The starting design is a 93-residue minibinder built from helices and strands, and the prediction cannot say with confidence how it sits on its target, a rhodanese-related sulfurtransferase from Thermoactinomycetaceae.

Target sequence: MSEQGGIHRISAHSFAEKYSRGKLENALLLDVREPREWEVYHLDGTTLIPLHILPGMLDHLDPEQPVYVFCAHGIRSLQAVQWLYECGYRQVFHVDGGLAEVMLYLEGRGGRGEI

Starting binder: LDESEIVIATVVIKSEKGEPIAFIEIFLNGRVEFYWAKSLSEEDVIEIARLAKEAIKEGKSPEDLEKILEKKFGRKFKVEWFIYGPHEIPKSR

All structures here are computed, and each verdict rests on a predicted interface rather than a measured affinity. Every replacement is made in the binder, starting from the best design so far, the incumbent.

## Trial 1: F82D

F82D underperforms the starting design in silico. It trades an aromatic ring on the binder's fourth strand for a short acid, but neither version docks reliably, so contacts cannot explain the decline.

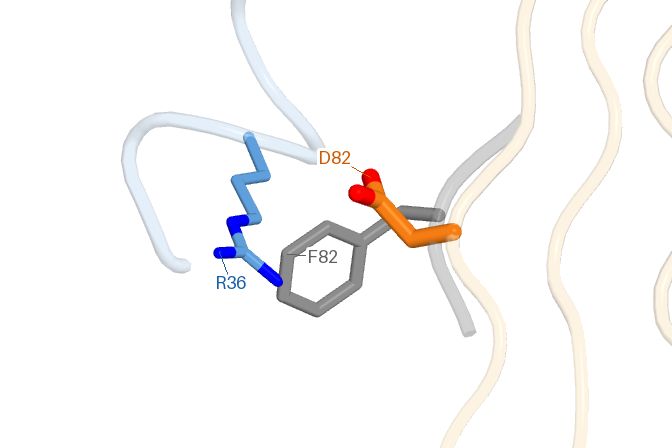
F82D near target R36, with the old binder laid onto the new pose; close-ups show the old side chain in gray, the new one in orange and target residues in blue. Here and below, any dashes link polar atoms that lie close in one sampled model; the text follows the consensus of the predictions, so the two can differ.

## Trial 2: I46K

With I46K, predicted affinity holds about level. The first helix gains a positive charge, the binder's placement remains uncertain, and the starting design stays.

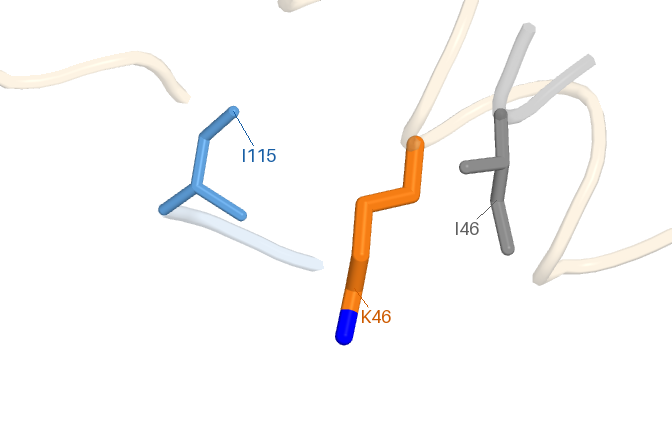
I46K beside target I115.

## Trial 3: R93T

R93T also leaves predicted affinity essentially unchanged. Whether the binder's tail ends in arginine or the smaller, neutral threonine, no dependable pose emerges, and the replacement is dropped.

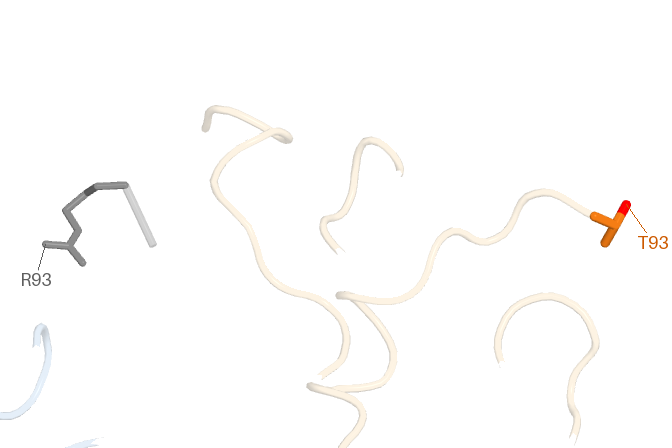
R93T, with the old binder laid onto the new pose and no target residue close enough to draw.

## Trial 4: T10E

T10E raises predicted affinity sharply. The binder now takes a definite position, with E10 on its first strand hydrogen bonding to H73 in a target loop. Glutamate reaches farther than threonine and can accept a hydrogen bond from histidine, which plausibly anchors the pose. This variant becomes the incumbent.

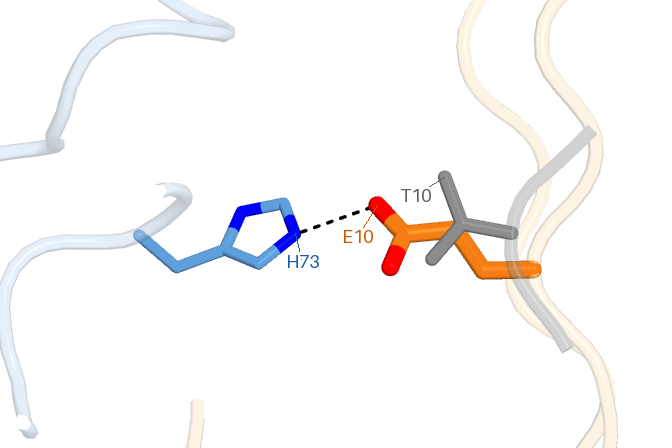
T10E with target H73.

## Trial 5: E25T/S92E

The pair E25T/S92E underperforms by a wide margin in silico. On the second strand, E25 packs against target H73 and hydrogen bonds to it, whereas threonine makes no lasting contact. In the third helix, binder position 92 shifts from target R76 to I75, and the neighboring binder R93 loses its backbone bond to I75. Either replacement could be responsible.

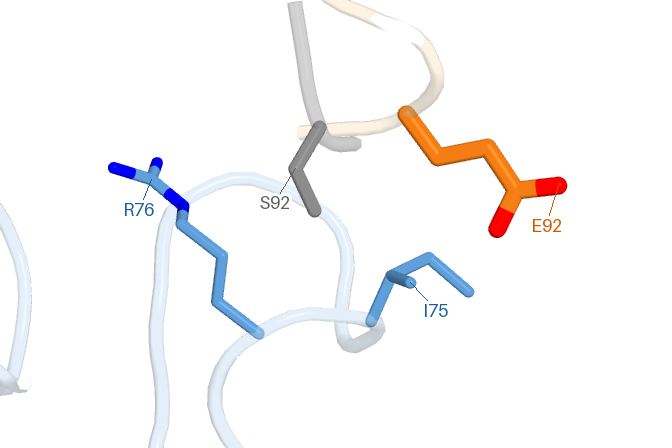
S92E with target I75 and R76.

## Trial 6: Y35E

Predicted affinity falls steeply with Y35E. The third-strand tyrosine hydrogen bonds to target H73 and rests against L104 and R112; with glutamate, the pose becomes uncertain. In this incumbent, an added negative charge apparently cannot make up for the ring's contacts.

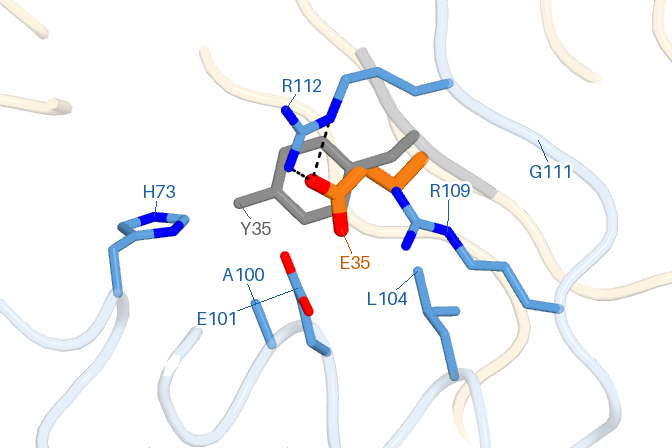
Y35E among target H73, E101, L104, R109 and R112.

## Trial 7: K14R

K14R sends predicted affinity far below the incumbent's. The first-strand lysine lies against target V40 and hydrogen bonds to its backbone. Arginine keeps the charge yet gives no reliable docking, perhaps because its broader tip fits this spot poorly.

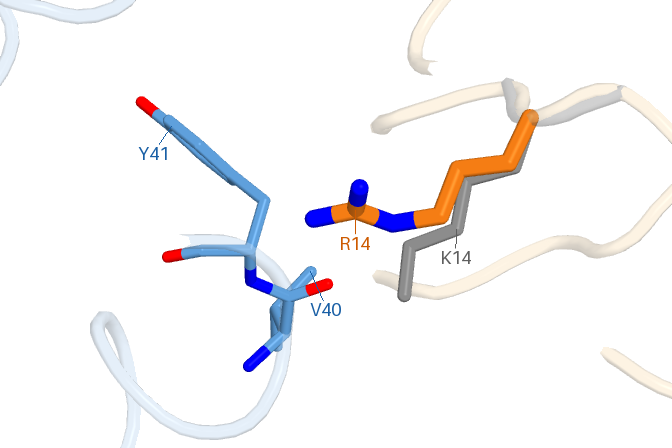
K14R near target V40 and Y41, with the variant laid onto the earlier design's pose.

## Trial 8: K38H

K38H underperforms in silico. This binder loop position keeps its backbone hydrogen bond with target G108 but no longer packs against that residue. Lysine's flexible chain may follow the target's loop more closely than a histidine ring can.

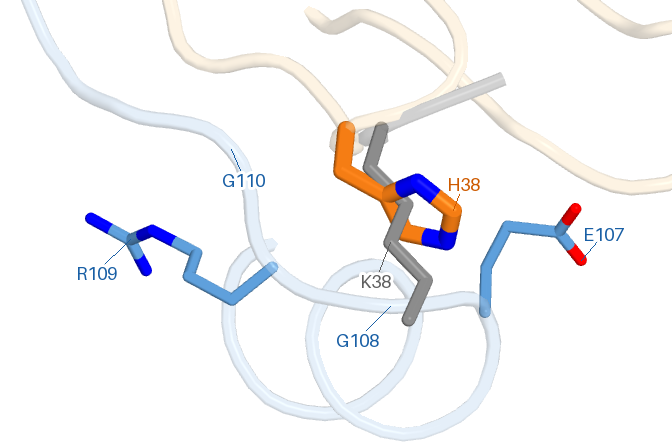
K38H beside target E107 through G110.

## Trial 9: A37S

A37S brings a large fall in predicted affinity. The third-strand alanine nestles against E107 on a target helix, and the serine variant has no settled placement. A likely reason is that this snug contact offers a hydroxyl too little room or no good bonding partner.

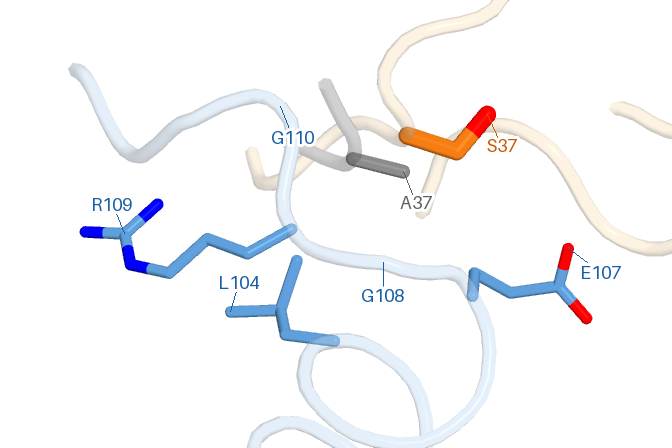
A37S with target L104 and E107 through G110.

## Trial 10: F23Y/Y35M

F23Y/Y35M heavily underperforms in silico. Binder F23, on the second strand, sits on a hydrophobic patch formed by target Y41, A100 and L104. The variant adds a hydroxyl there, removes the tyrosine that bonds to target H73, and no longer docks convincingly. The two effects cannot be separated.

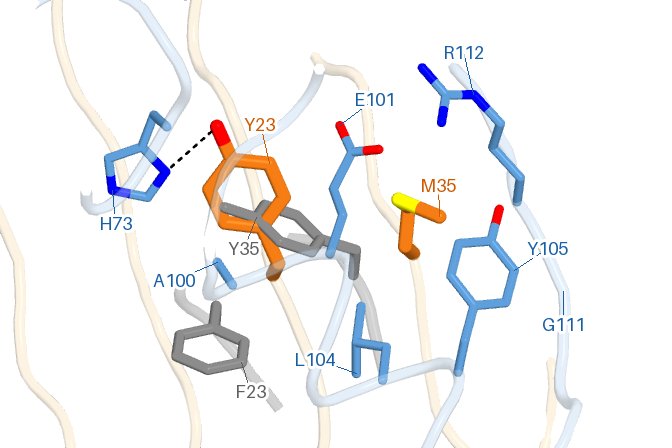
F23Y/Y35M among target H73, A100, L104 and R112.

## Trial 11: E10D/Y35T

Under E10D/Y35T, predicted affinity falls a long way. Both original side chains hydrogen bond to target H73, both replacements are shorter, and the pose becomes doubtful. Lost reach is a reasonable explanation, though neither change can be blamed individually.

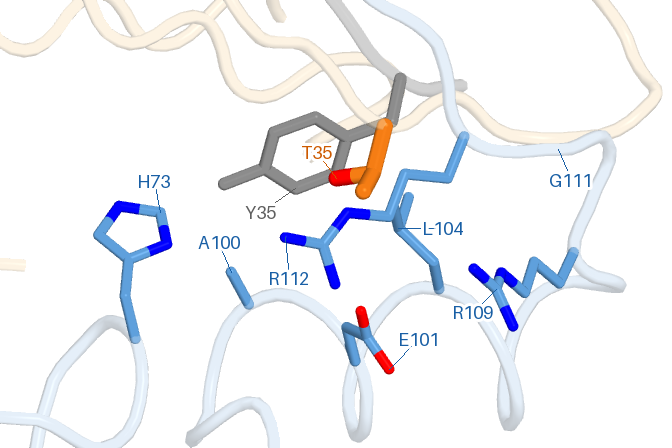
Y35T with target H73, L104 and R112.

## Trial 12: P20Y/W36Q

In silico, P20Y/W36Q greatly underperforms the incumbent. P20, in a binder loop, touches target Y41 and M103. W36, on the third strand, pairs its backbone with target G110 and G111 and lies across both and R112. The variant has no clear pose, which could reflect a reshaped loop, the missing tryptophan ring, or both.

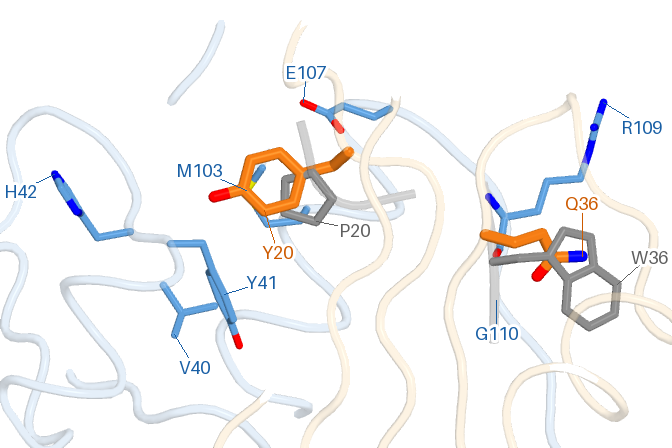
P20Y/W36Q near target Y41, M103, E107 and G110.

## Trial 13: S92F

S92F lowers predicted affinity severely. Serine rests against target R76, while phenylalanine packs against target E37 and makes a backbone hydrogen bond to R76. These contacts do not explain the loss, although the end of the binder may accommodate bulk poorly.

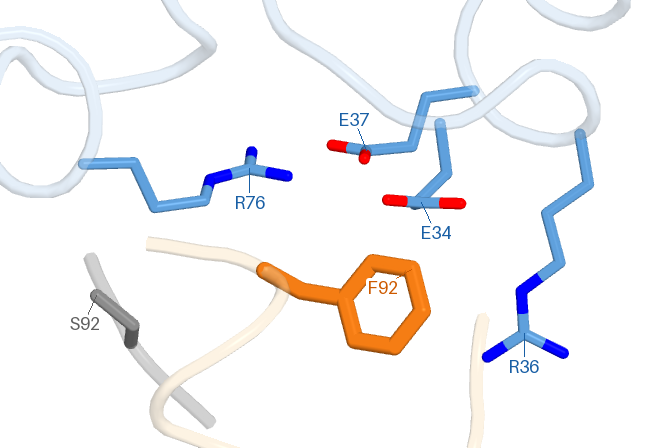
S92F near target E34, R36, E37 and R76, with the old binder laid onto the new pose.

## Trial 14: K38T/F82D

Predicted affinity falls sharply with K38T/F82D. In the incumbent, K38 meets target G108, and F82 covers target R36, E37 and V40; the variant cannot be placed with confidence. Aspartate is probably a poor substitute for that broad ring, in line with trial 1, but K38T may contribute too.

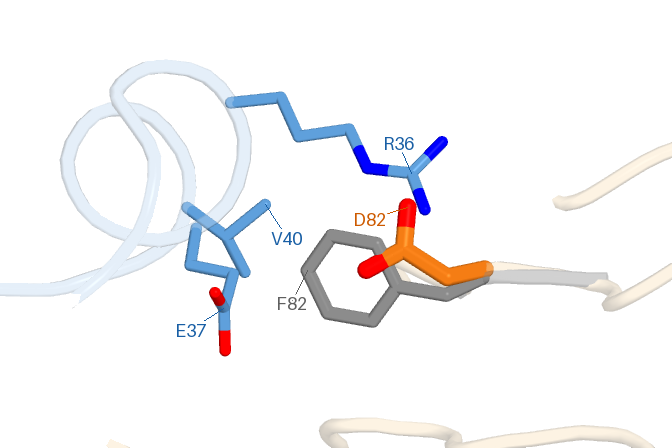
F82D near target R36, E37 and V40, with the variant laid onto the earlier design's pose.

## Trial 15: E19R/Y35E

E19R/Y35E outperforms the incumbent in silico. In a binder loop, E19 puts a negative charge close to target E107, and arginine turns that repulsion into a salt bridge with packing. Binder E35 forms a salt bridge with target R109 and still touches R112, though it lies near the like-charged E101. Binder positions 25 and 35 both give up their hydrogen bonds to target H73.

Y35E alone does poorly in this same background, so E19R appears to make the difference. Whether E35 helps once R19 is present is unknown, since E19R is not tested alone. Both replacements join T10E in the new incumbent.

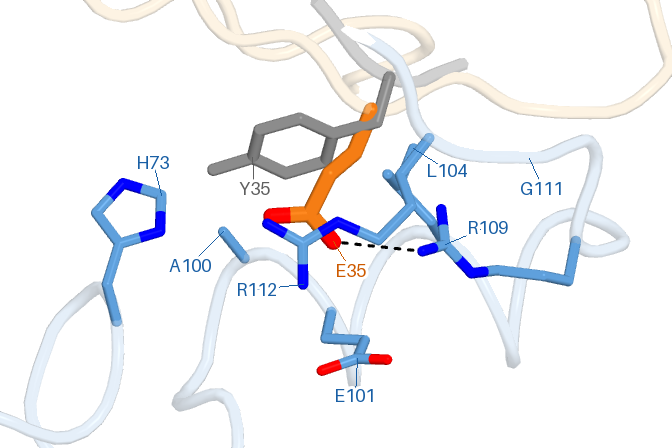
Y35E among target H73, E101, L104, R109 and R112.

## Trial 16: R93I

With R93I, predicted affinity falls. The terminal arginine leans on target I75 and makes backbone hydrogen bonds with G74, I75 and R76, while isoleucine holds no stable contact. Now that the binder has a defined pose, the arginine side chain may help position its tail.

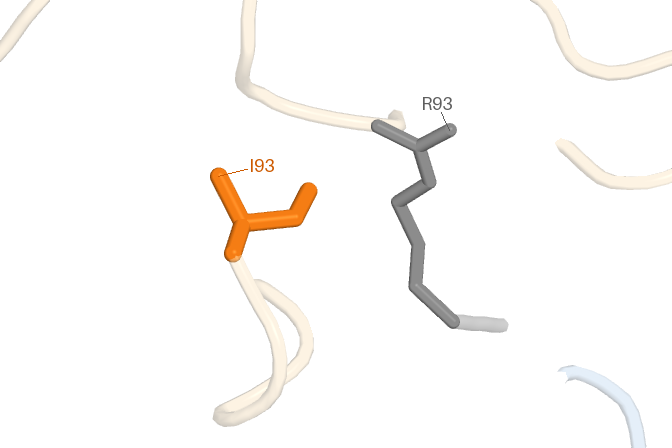
R93I, with the old binder laid onto the new pose and no target residue close enough to draw.

## Trial 17: F23L

F23L underperforms drastically in silico. The phenylalanine spans target Y41, A100, M103 and L104, and with leucine the docking becomes unreliable. Hydrophobicity alone seems insufficient for this patch, which probably suits a wide, flat ring.

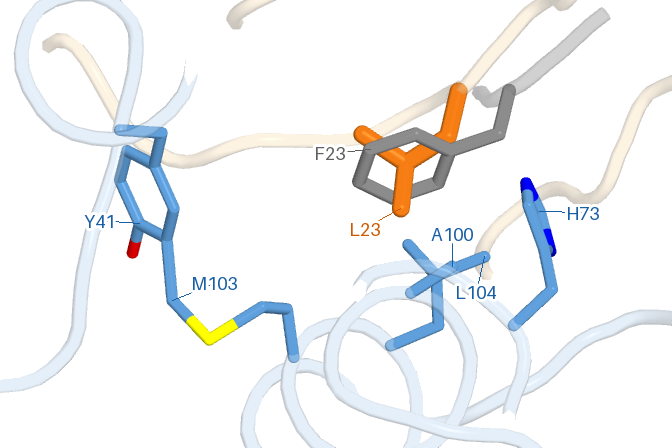
F23L among target Y41, H73, A100, M103 and L104.

## Trial 18: W36I

W36I causes a steep fall in predicted affinity. The backbone bonds to target G110 and G111 survive, but this position loses its packing against R112, and binder K14 stops packing against target V40. New contacts from binder F34 to target R112 and binder I46 to target I115 do not compensate. Tryptophan's large ring likely adds something beyond strand pairing, as glycines leave an open surface for it to cover.

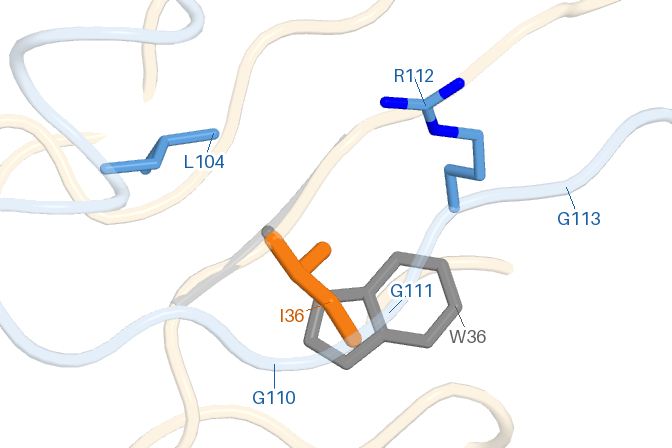
W36I with target L104 and G110 through G113.

## Trial 19: E80H

Predicted affinity rises with E80H. Both side chains touch target V40 from the fourth strand, so the contacts offer no clear explanation. Histidine may be a better neighbor for a nonpolar valine than a charged glutamate is. The replacement is kept.

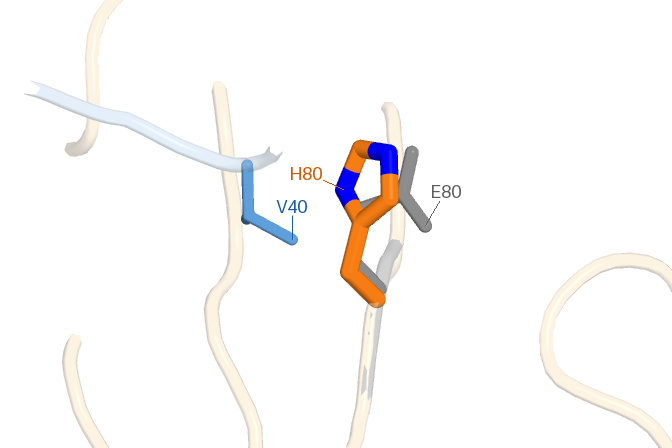
E80H beside target V40.

## What the target asks of a binder

The best design overall carries T10E/E19R/Y35E/E80H. It far outperforms the start in silico and has a confidently predicted interface.

Final binder: LDESEIVIAEVVIKSEKGRPIAFIEIFLNGRVEFEWAKSLSEEDVIEIARLAKEAIKEGKSPEDLEKILEKKFGRKFKVHWFIYGPHEIPKSR

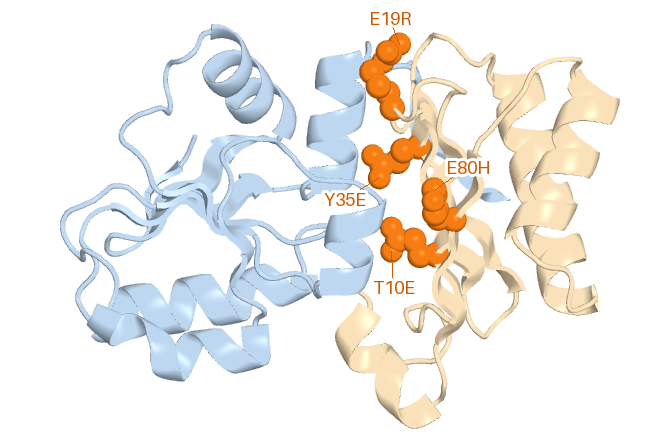
The final complex, with the target in pale blue, the binder in pale orange and side chains that differ from the start as orange spheres.

The predictions favor a binder that pairs its third strand with the target's C-terminal strand. Binder V32, F34 and W36 make backbone bonds along target G110 to I115, and binder K38 extends the pairing to G108. Aromatic side chains supply broad packing: binder F23 on the target's patch around Y41 and L104, W36 over its glycines and R112, and F82 against R36, E37 and V40.

Among polar contacts, the predictions favor a glutamate at binder position 10 to reach target H73, a lysine at 14 for the backbone of V40, and an arginine at 19 opposite E107. Glutamate at 35 can bridge to target R109 and R112, but fares well only alongside binder R19. Histidine is preferred to glutamate at 80, and arginine at 93 keeps the tail against target I75.

The changes to avoid, on these predictions, are shrinking the aromatics at binder positions 23, 36 and 82, and enlarging the small residues at 37 and 92. Chemical similarity is no guarantee, since K14R, A37S and F23L each cost a great deal of predicted affinity.